The target was TraD, a conjugal transfer protein from Fusobacterium, or possibly one domain of it. The site lay on a loop and the helices around it, and the binder was a 115-residue nanobody.

Target sequence: MGSLEKINDKIHKLKYNISLLRSRKKAQEKSESKKKRIERARKLLRLGILFEMTSTDIYSTELIIGYLLELKEKKIYEIGALKYYGNKILIENSIEKHDQREVIFLDTDEKKRRNHKLISFGALFEMTLTDTFSIAVLISYLENLHSLNDKEFDSYQENGEEYLKNRRKKNGE

Starting nanobody: QVQLVESGGGLVQAGGSLRLSCAASGFTLSSYVVYWYRQAPGKEREWVAAIAPRPSVTEYADSVKGRFTISRDNAKNTVYLQMNSLKPEDTAVYYCYVRRFLEYWGQGTQVTVSA

Modelled complex:
């Protein structure tokens, strides 16, 4: 009787302590998930700003995707040339590598819509696995969108359309 | 000296039409995306339309889609905004804007649409 009561008391205390630890773990996981989401949003905003800086946010999602997919196929000397011209653009416009401030989140509906748009464009770099290229490479590459001939434009548009079609099929599985 | 100059504004009755022009001097407009913005009294400046260097690539705000047409004439270094079926709500100062690392705004042209 007394030994069984002591065991039951220990079980009750352990269950309570397990419940507390589970609650702490859940709260920590929620906090880490929120921190990761905010950090990713800031990254995507910085990448999305590149589209505003180059005025390439006028182009369709499909065209941009098809165009970005081609960046990974570029040879080392082509990447080097893109980096050279991108650095020249950054210097000429007083945009320093070290002074890349995060976009300040403001509480107006207009600023929220702009931030949503920028995140959506920044996500295109992640989708195409081109988010690891330097800012200089990405800027000069995006600038060349304005100079595509009709054949290049149509080809990239088709490639982007095909990519999104196949991605929706895969995600629908 | 880099300059954007809007023209073609004025007073028009509702249902009427106007054609705005944005002419650039000191630089070549053909390689730039050109934007039209407008600002009504007491309101924030809002985007209206845009045209890429490729003239077939255009974009419109929902409030003007189907009524306004943006176009460009690179030989004249000029962008146009054809405004049809005008409403009193279209009353604003209309600005031409270029954004490509540097920002250039025109001084604006007044459009007034009477009921």

Residues are numbered sequentially along each chain, without antibody numbering. Everything said here about binding comes from computed structures and outcomes, with nothing measured.

At the outset, the nanobody's CDR1 and CDR2 loops lay against the target's Ser55, Ile58 and Tyr59, with CDR2 extending to His146, Asp150 and Phe153. CDR3 reached target residues including Met53, Ile89 and Glu143. All mutations were in the nanobody, and each variant was compared with the baseline, the best design up to that point.

## Variant 1: positions 51 and 101

Ile51 to Leu in CDR2 was paired with Phe101 to Pro in CDR3. Ile51 only grazed the target's Ile58. Phe101 packed against the target's Met53, Thr54, Ile89, Asn93, Ile139 and Glu143, and made a backbone hydrogen bond with Met53.

The variant ranked worse and was set aside. Leu51 still grazed Ile58, while Pro101 kept only a light touch on Asn93. Proline lacks both an aromatic ring and a backbone NH, making it the likelier cause, although the mutations were not separated.

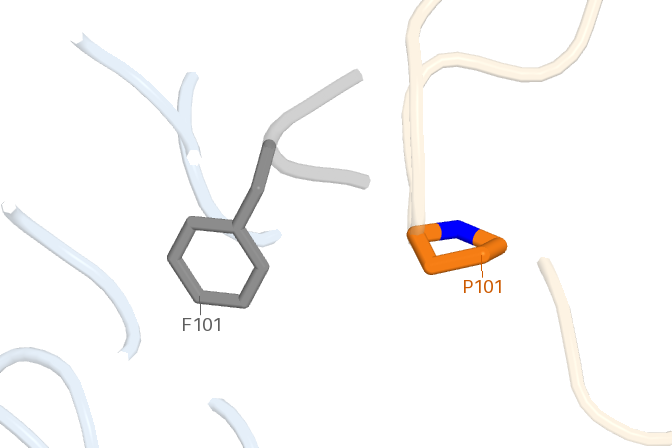
Phe101 to Pro, with the old binder overlaid on the new pose, the old side chain gray and the new one orange; target residues, blue in close-ups, are too distant to appear here. The close-ups each come from a single predicted structure, whose polar contacts are dashed; the text counts only contacts that most of the models share.

## Variant 2: position 54

Arg54 to Ile changed a CDR2 residue that formed a salt bridge with the target's Asp150, hydrogen-bonded to the backbone of Leu148 and Asn149, and packed on Phe153.

Predicted affinity fell, so the baseline stood. The pose shifted, and Ile54 packed on the target's Tyr59 and Phe153. Hydrophobic contact apparently could not replace the lost polar bonds.

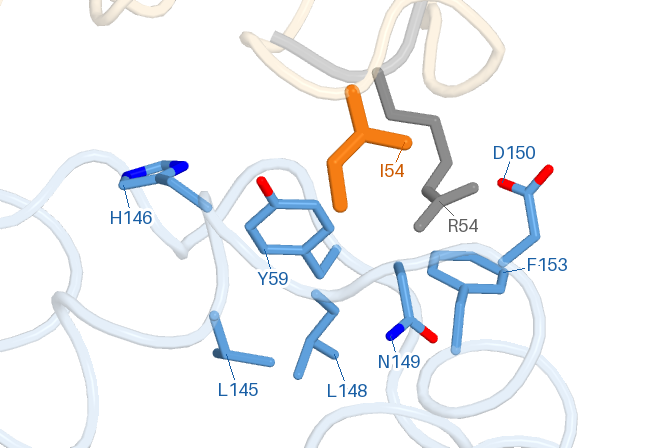
Arg54 to Ile, with target residues including Tyr59, Asp150 and Phe153.

## Variant 3: position 54

Arg54 to Phe put an aromatic ring in place of the same partner of the target's Asp150 and Phe153.

This variant was predicted to bind far more weakly and was dropped. Phe54 rested on the target's Leu148 and Asn149 without hydrogen-bonding to them, and the salt bridge was gone. Losing the positive charge probably contributed.

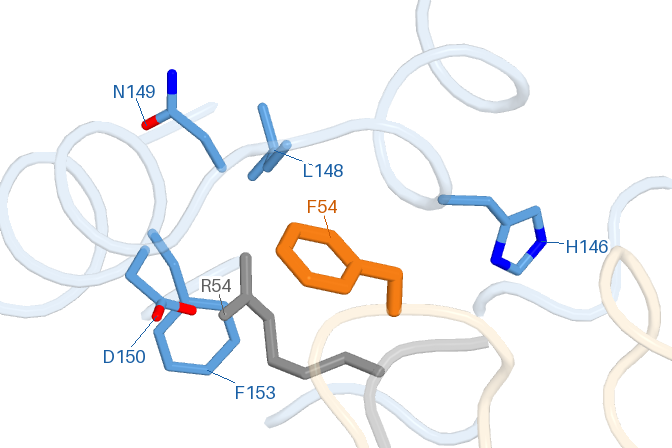
Arg54 to Phe, beside the target's Leu148, Asn149, Asp150 and Phe153.

## Variant 4: positions 31 and 102

Ser31 to Asp in CDR1 came with Leu102 to Asn in CDR3. Ser31 had no consistent target contact, and Leu102 just brushed the target's Asn93.

The ranking was essentially unchanged, and neither mutation was kept. The new residues were as loosely engaged as the old, suggesting that both positions were peripheral.

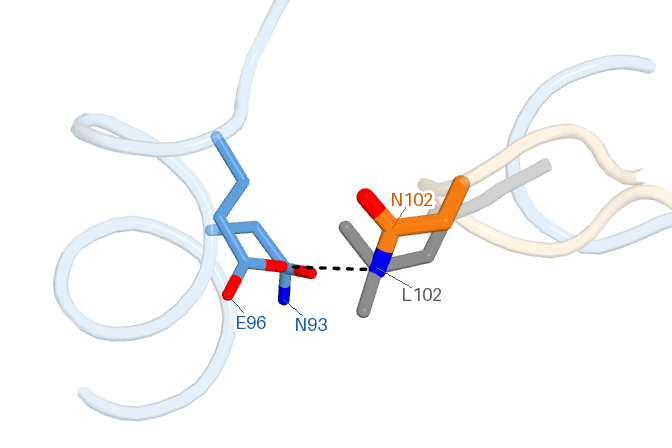
Leu102 to Asn, with the target's Asn93 and Glu96.

## Variant 5: position 100

Arg100 to Asn shortened a CDR3 residue that packed on the target's Glu143 and His146 and formed a salt bridge with Glu143.

Predicted affinity held about level, and the baseline stayed. Asn100 only skimmed the target's Met53, Thr54, Ser55 and Glu143. New contacts elsewhere, including a hydrogen bond from the binder's Glu44 to the backbone of the target's Asp107, may have offset the lost salt bridge.

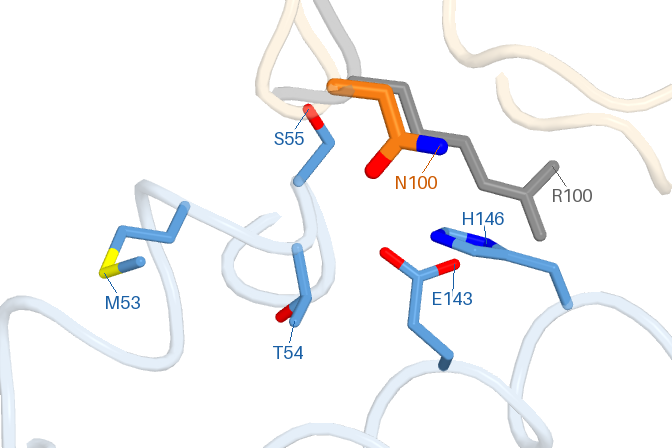
Arg100 to Asn, with the target's Met53, Thr54, Ser55, Glu143 and His146.

## Variant 6: position 100

Arg100 to His placed an imidazole ring where arginine had met the target's Glu143 and His146.

The variant ranked about the same and was not adopted. His100 packed on the target's Thr54 and Glu143 and hydrogen-bonded to the latter. In this pose, the salt bridge appeared dispensable.

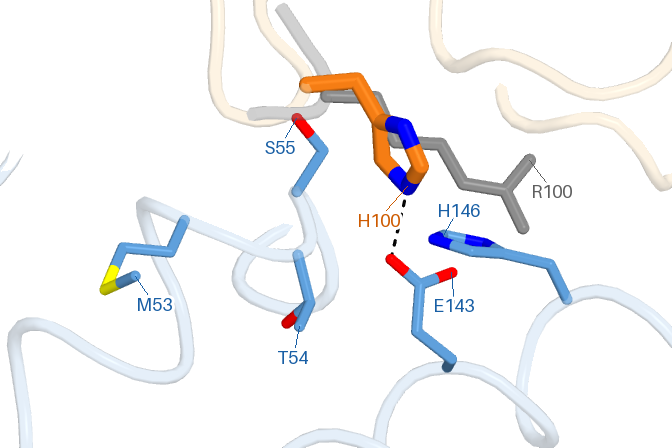
Arg100 to His, near the target's Thr54, Glu143 and His146.

## Variant 7: position 52

Ala52 to Val enlarged a CDR2 residue that sat against the target's Ile58 and Tyr59.

The mutation was predicted to destabilize the complex severely and was rejected. No reliable pose emerged, so new contacts could not be assigned. A branched side chain may not have fitted where alanine's methyl group lay.

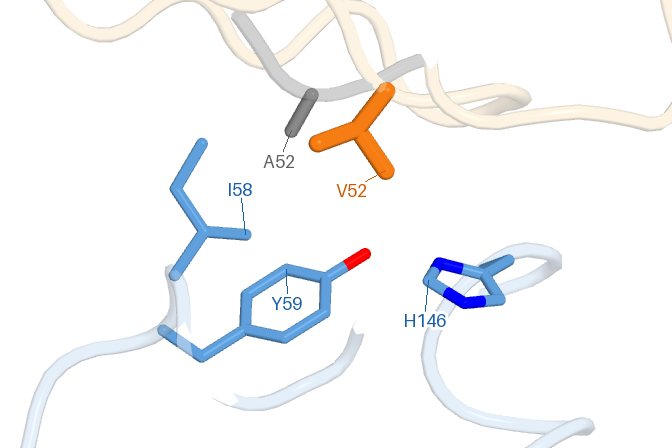
Ala52 to Val, with the target's Ile58, Tyr59 and His146.

## Variant 8: positions 54 and 102

Arg54 to Phe was combined with Leu102 to Ser. The arginine paired with the target's Asp150, while the leucine lay at the edge of the target's Asn93.

Predicted affinity decreased, and the pair was discarded. Phe54 packed on Asp150 and Phe153 without a salt bridge, and Ser102 hardly met Asn93. The contacts did not clearly explain why the loss was milder than with Phe54 alone.

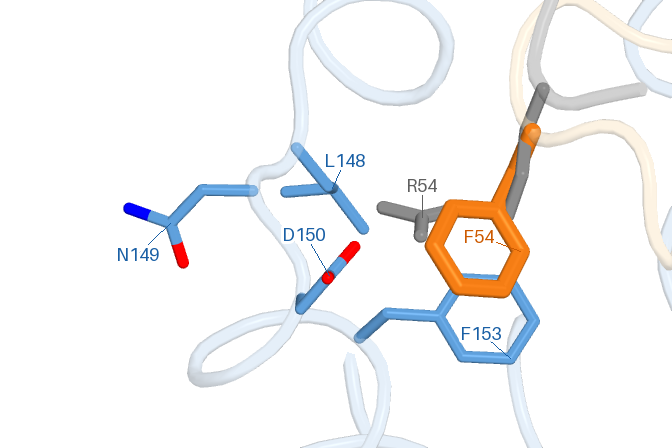
Arg54 to Phe, with the target's Leu148, Asn149, Asp150 and Phe153.

## Variant 9: position 33

Val33 to Ser introduced a hydroxyl group in CDR1, where valine had packed on the target's Ser55 and Ile58.

The variant was predicted to bind more tightly and became the baseline. Ser33 hydrogen-bonded with the target's Ser55, and the pose shifted. The binder's Tyr35 and Tyr37 gained hydrogen bonds to the target's Asp57 and Glu110, respectively, and its Ala50 packed on Ile58. Some contacts were lost, including the bond from the binder's Arg54 to the target's Asn149. A small polar residue probably suited this polar stretch of loop and let the nanobody settle differently.

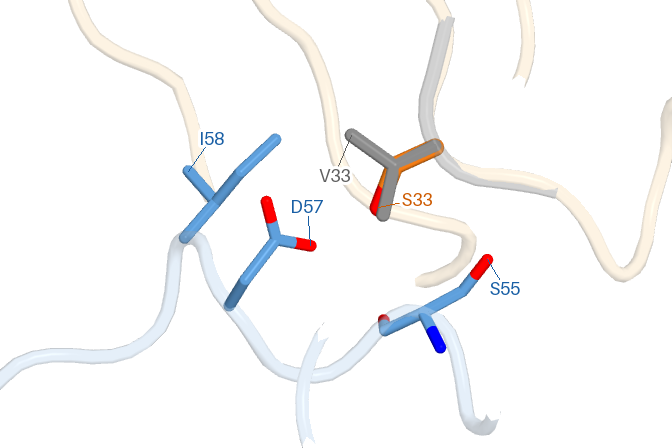
Val33 to Ser, with the target's Ser55, Asp57 and Ile58 and the old binder overlaid on the new pose.

## Variant 10: position 54

Arg54 to Ile was made in the Ser33 baseline. Here the arginine packed on the target's Tyr59 and Phe153, bonded to the Leu148 backbone and retained its salt bridge with Asp150.

Predicted affinity fell sharply, and arginine stayed. Ile54 packed on the target's Tyr59 and His146, while the binder's Ser33 and Tyr37 lost hydrogen bonds to the target. The charge pair may have helped hold the whole arrangement in place.

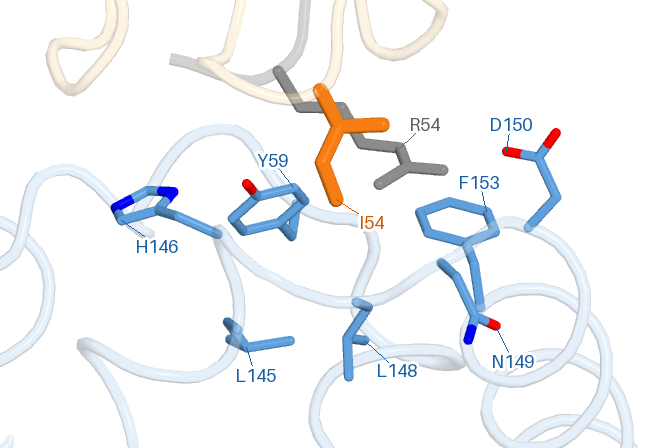
Arg54 to Ile, with target residues including Tyr59, His146 and Asp150.

## Variant 11: position 100

Arg100 to Thr altered a residue whose contacts had changed with the pose. It now packed on the target's Met53, Thr54 and Ser55 and bonded to the Thr54 backbone, while still pairing with Glu143.

The variant ranked far worse and was dropped. Thr100 made only glancing contact with the target's Glu52. Since Asn and His had been tolerated earlier, either the new pose depended more on arginine or threonine's branched shape fitted poorly.

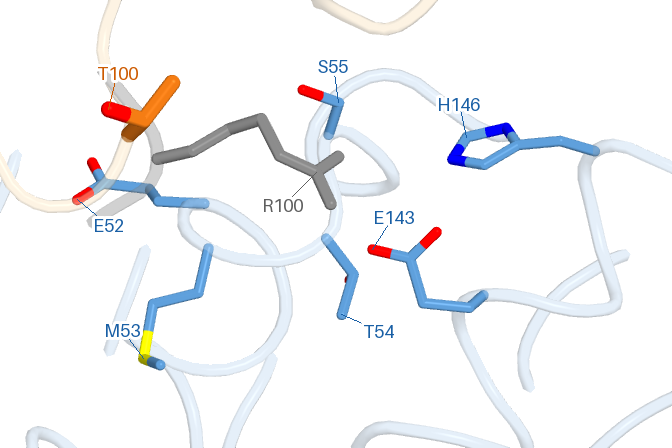
Arg100 to Thr, with target residues including Glu52, Thr54 and Glu143.

## Variant 12: position 103

Glu103 to Tyr replaced a CDR3 residue that scarcely reached the target's Ile104.

The model predicted weaker binding, so glutamate was retained. Tyr103 only brushed the target's Glu102 and Arg114. These slight contacts explained little, though a negative charge may have been useful near the target's arginines.

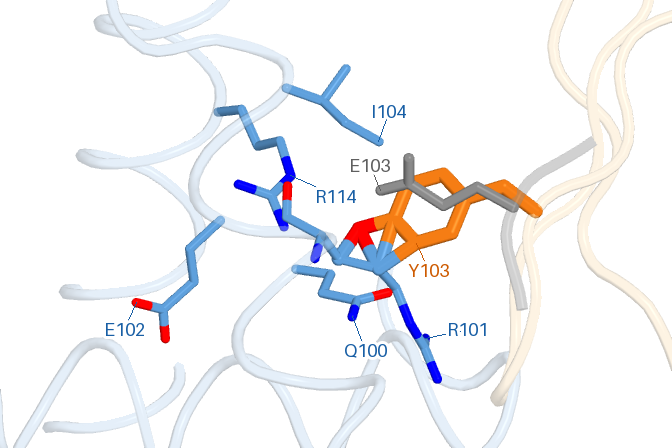
Glu103 to Tyr, with the target's Arg101, Glu102, Ile104 and Arg114.

## Variant 13: positions 54 and 57

Arg54 to Lys and Val57 to Phe were made together in CDR2. Arg54 paired with the target's Asp150, and Val57 packed on the target's Ile58, Tyr59 and Phe153.

Predicted affinity rose, and both mutations joined Ser33 in the baseline. Lys54 preserved the salt bridge and the packing on Tyr59 and Phe153, and its backbone hydrogen-bonded to Tyr59. Phe57 packed among the target's Tyr59, Leu63 and Phe153. The binder's Ser33 also gained a hydrogen bond to the target's Asp57. Keeping the charge while filling a hydrophobic patch plausibly helped, but neither mutation could be credited alone.

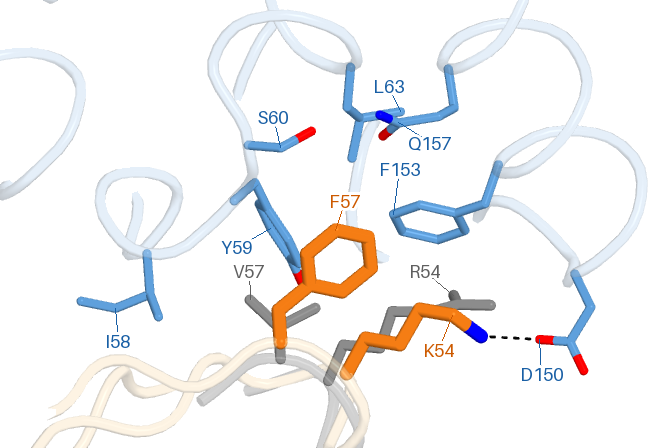
Arg54 to Lys and Val57 to Phe, with target residues including Tyr59, Leu63, Asp150 and Phe153.

## Variant 14: positions 31 and 52

Ser31 to Thr accompanied Ala52 to Met. Ser31 lightly touched the target's Ser55 and His146, and Ala52 lay against Ile58 and Tyr59.

The pair was predicted to destabilize the complex greatly and was not kept. The pose was too uncertain to interpret. Crowding at position 52 would agree with the valine result, although a contribution from Thr31 could not be excluded.

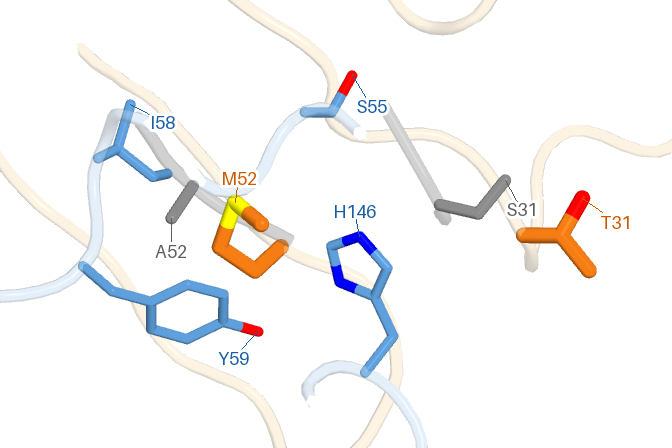
Ala52 to Met and Ser31 to Thr, with the target's Ser55, Ile58, Tyr59 and His146.

## Variant 15: positions 50 and 100

Ala50 to Val in CDR2 was joined by Arg100 to Ile. Ala50 packed on the target's Ile58, while Arg100 lay along the target's Met53 to Ser55 and paired with Glu143.

Predicted affinity decreased steeply, leaving the baseline in place. No dependable pose was found. Crowding against Ile58, loss of arginine's polar bonds, or both could have been responsible.

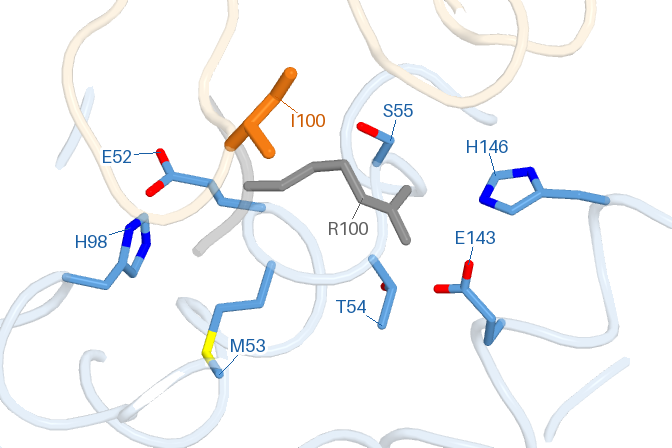
Arg100 to Ile, with the variant overlaid on the earlier design's pose and target residues including Thr54 and Glu143.

## Variant 16: position 53

Pro53 to Leu changed a CDR2 residue that packed on the target's Ser55 and His146.

It ranked worse, and proline remained. Leu53 kept contact with His146 but not Ser55, and the binder's Ser33 lost its bond to the target's Asp57. Proline's compact, rigid ring may have held the loop in a suitable shape.

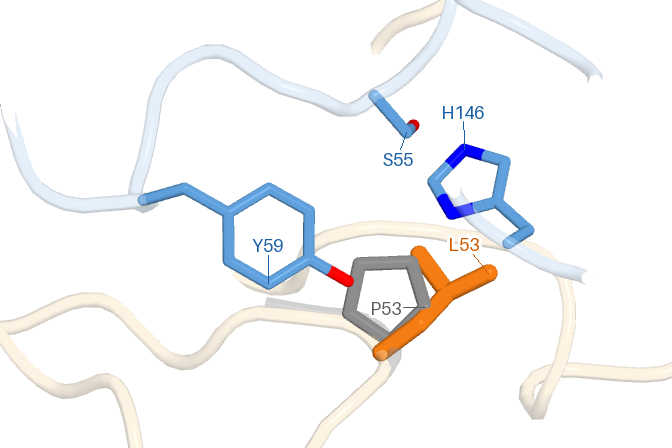
Pro53 to Leu, with the target's Ser55, Tyr59 and His146.

## Variant 17: position 53

Pro53 to Lys put a long, charged side chain at the same spot beside the target's Ser55 and His146.

Much weaker binding was predicted, and the mutation was rejected. The model gave no trustworthy pose. Like leucine, lysine removed the ring's constraint, and burying its charge may have added a further cost.

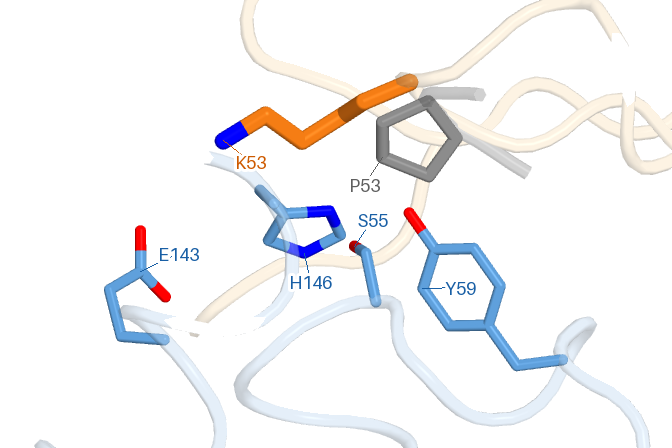
Pro53 to Lys, with the target's Ser55, Tyr59, Glu143 and His146.

## Variant 18: positions 50 and 101

Ala50 to Ser was paired with Phe101 to Asp. Ala50 touched the target's Ile58. Phe101 packed on the target's Met53, Ile89, Asn93 and Ile95, with a backbone hydrogen bond to His98.

Predicted affinity fell, and neither mutation was carried forward. Ser50 still packed on Ile58, whereas Asp101 retained only Asn93 and sat near the like charge of the target's Glu92. Lost hydrophobic packing and repulsion were the likely causes, though the mutations were not tested separately.

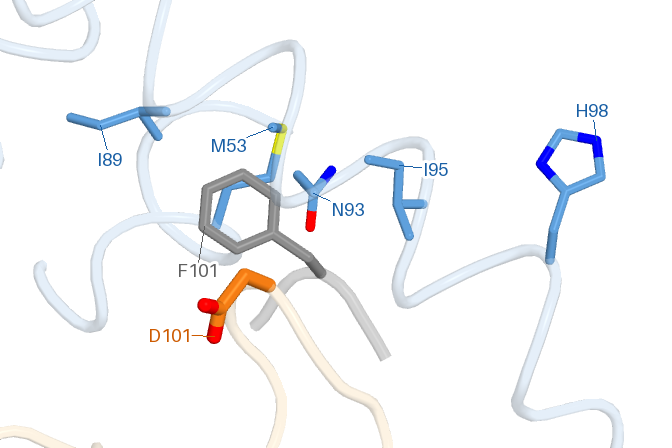
Phe101 to Asp, with the target's Met53, Ile89, Asn93, Ile95 and His98.

## The resulting design

The best design was variant 13, carrying Val33 to Ser, Arg54 to Lys and Val57 to Phe. It ranked far better than the starting nanobody, and its interface was predicted with confidence.

Final nanobody: QVQLVESGGGLVQAGGSLRLSCAASGFTLSSYSVYWYRQAPGKEREWVAAIAPKPSFTEYADSVKGRFTISRDNAKNTVYLQMNSLKPEDTAVYYCYVRRFLEYWGQGTQVTVSA

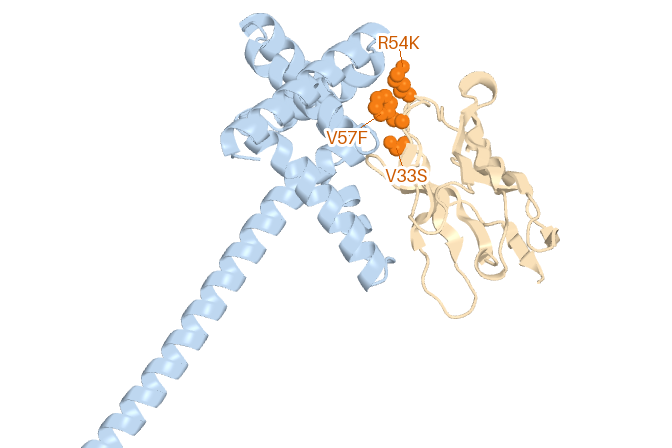
The whole final complex, with the target pale blue, the binder pale orange and the side chains that differ from the start as orange spheres.

## What the predictions favored

Along the target's Ser55 to Tyr59 loop, the predictions favored a small hydrogen-bonding residue at binder position 33, supported by the binder's Tyr35. They also favored compact residues against this loop: alanine at 52, proline at 53 and, less certainly, alanine at 50.

Near the target's Asp150, binder position 54 did best with a positive charge, and phenylalanine at 57, tested only alongside Lys54, fitted the adjacent patch of Tyr59, Leu63 and Phe153. In CDR3, the final pose favored arginine at 100, reaching the target's Thr54 and Glu143, and phenylalanine at 101, against Met53, Ile89 and Ile95.

The predictions argued against hydrophobic replacements at binder position 54, added bulk at 52 or 53, short branched residues at 100 and tyrosine at 103. On the evidence of paired mutations, proline and aspartate at 101 were also best avoided.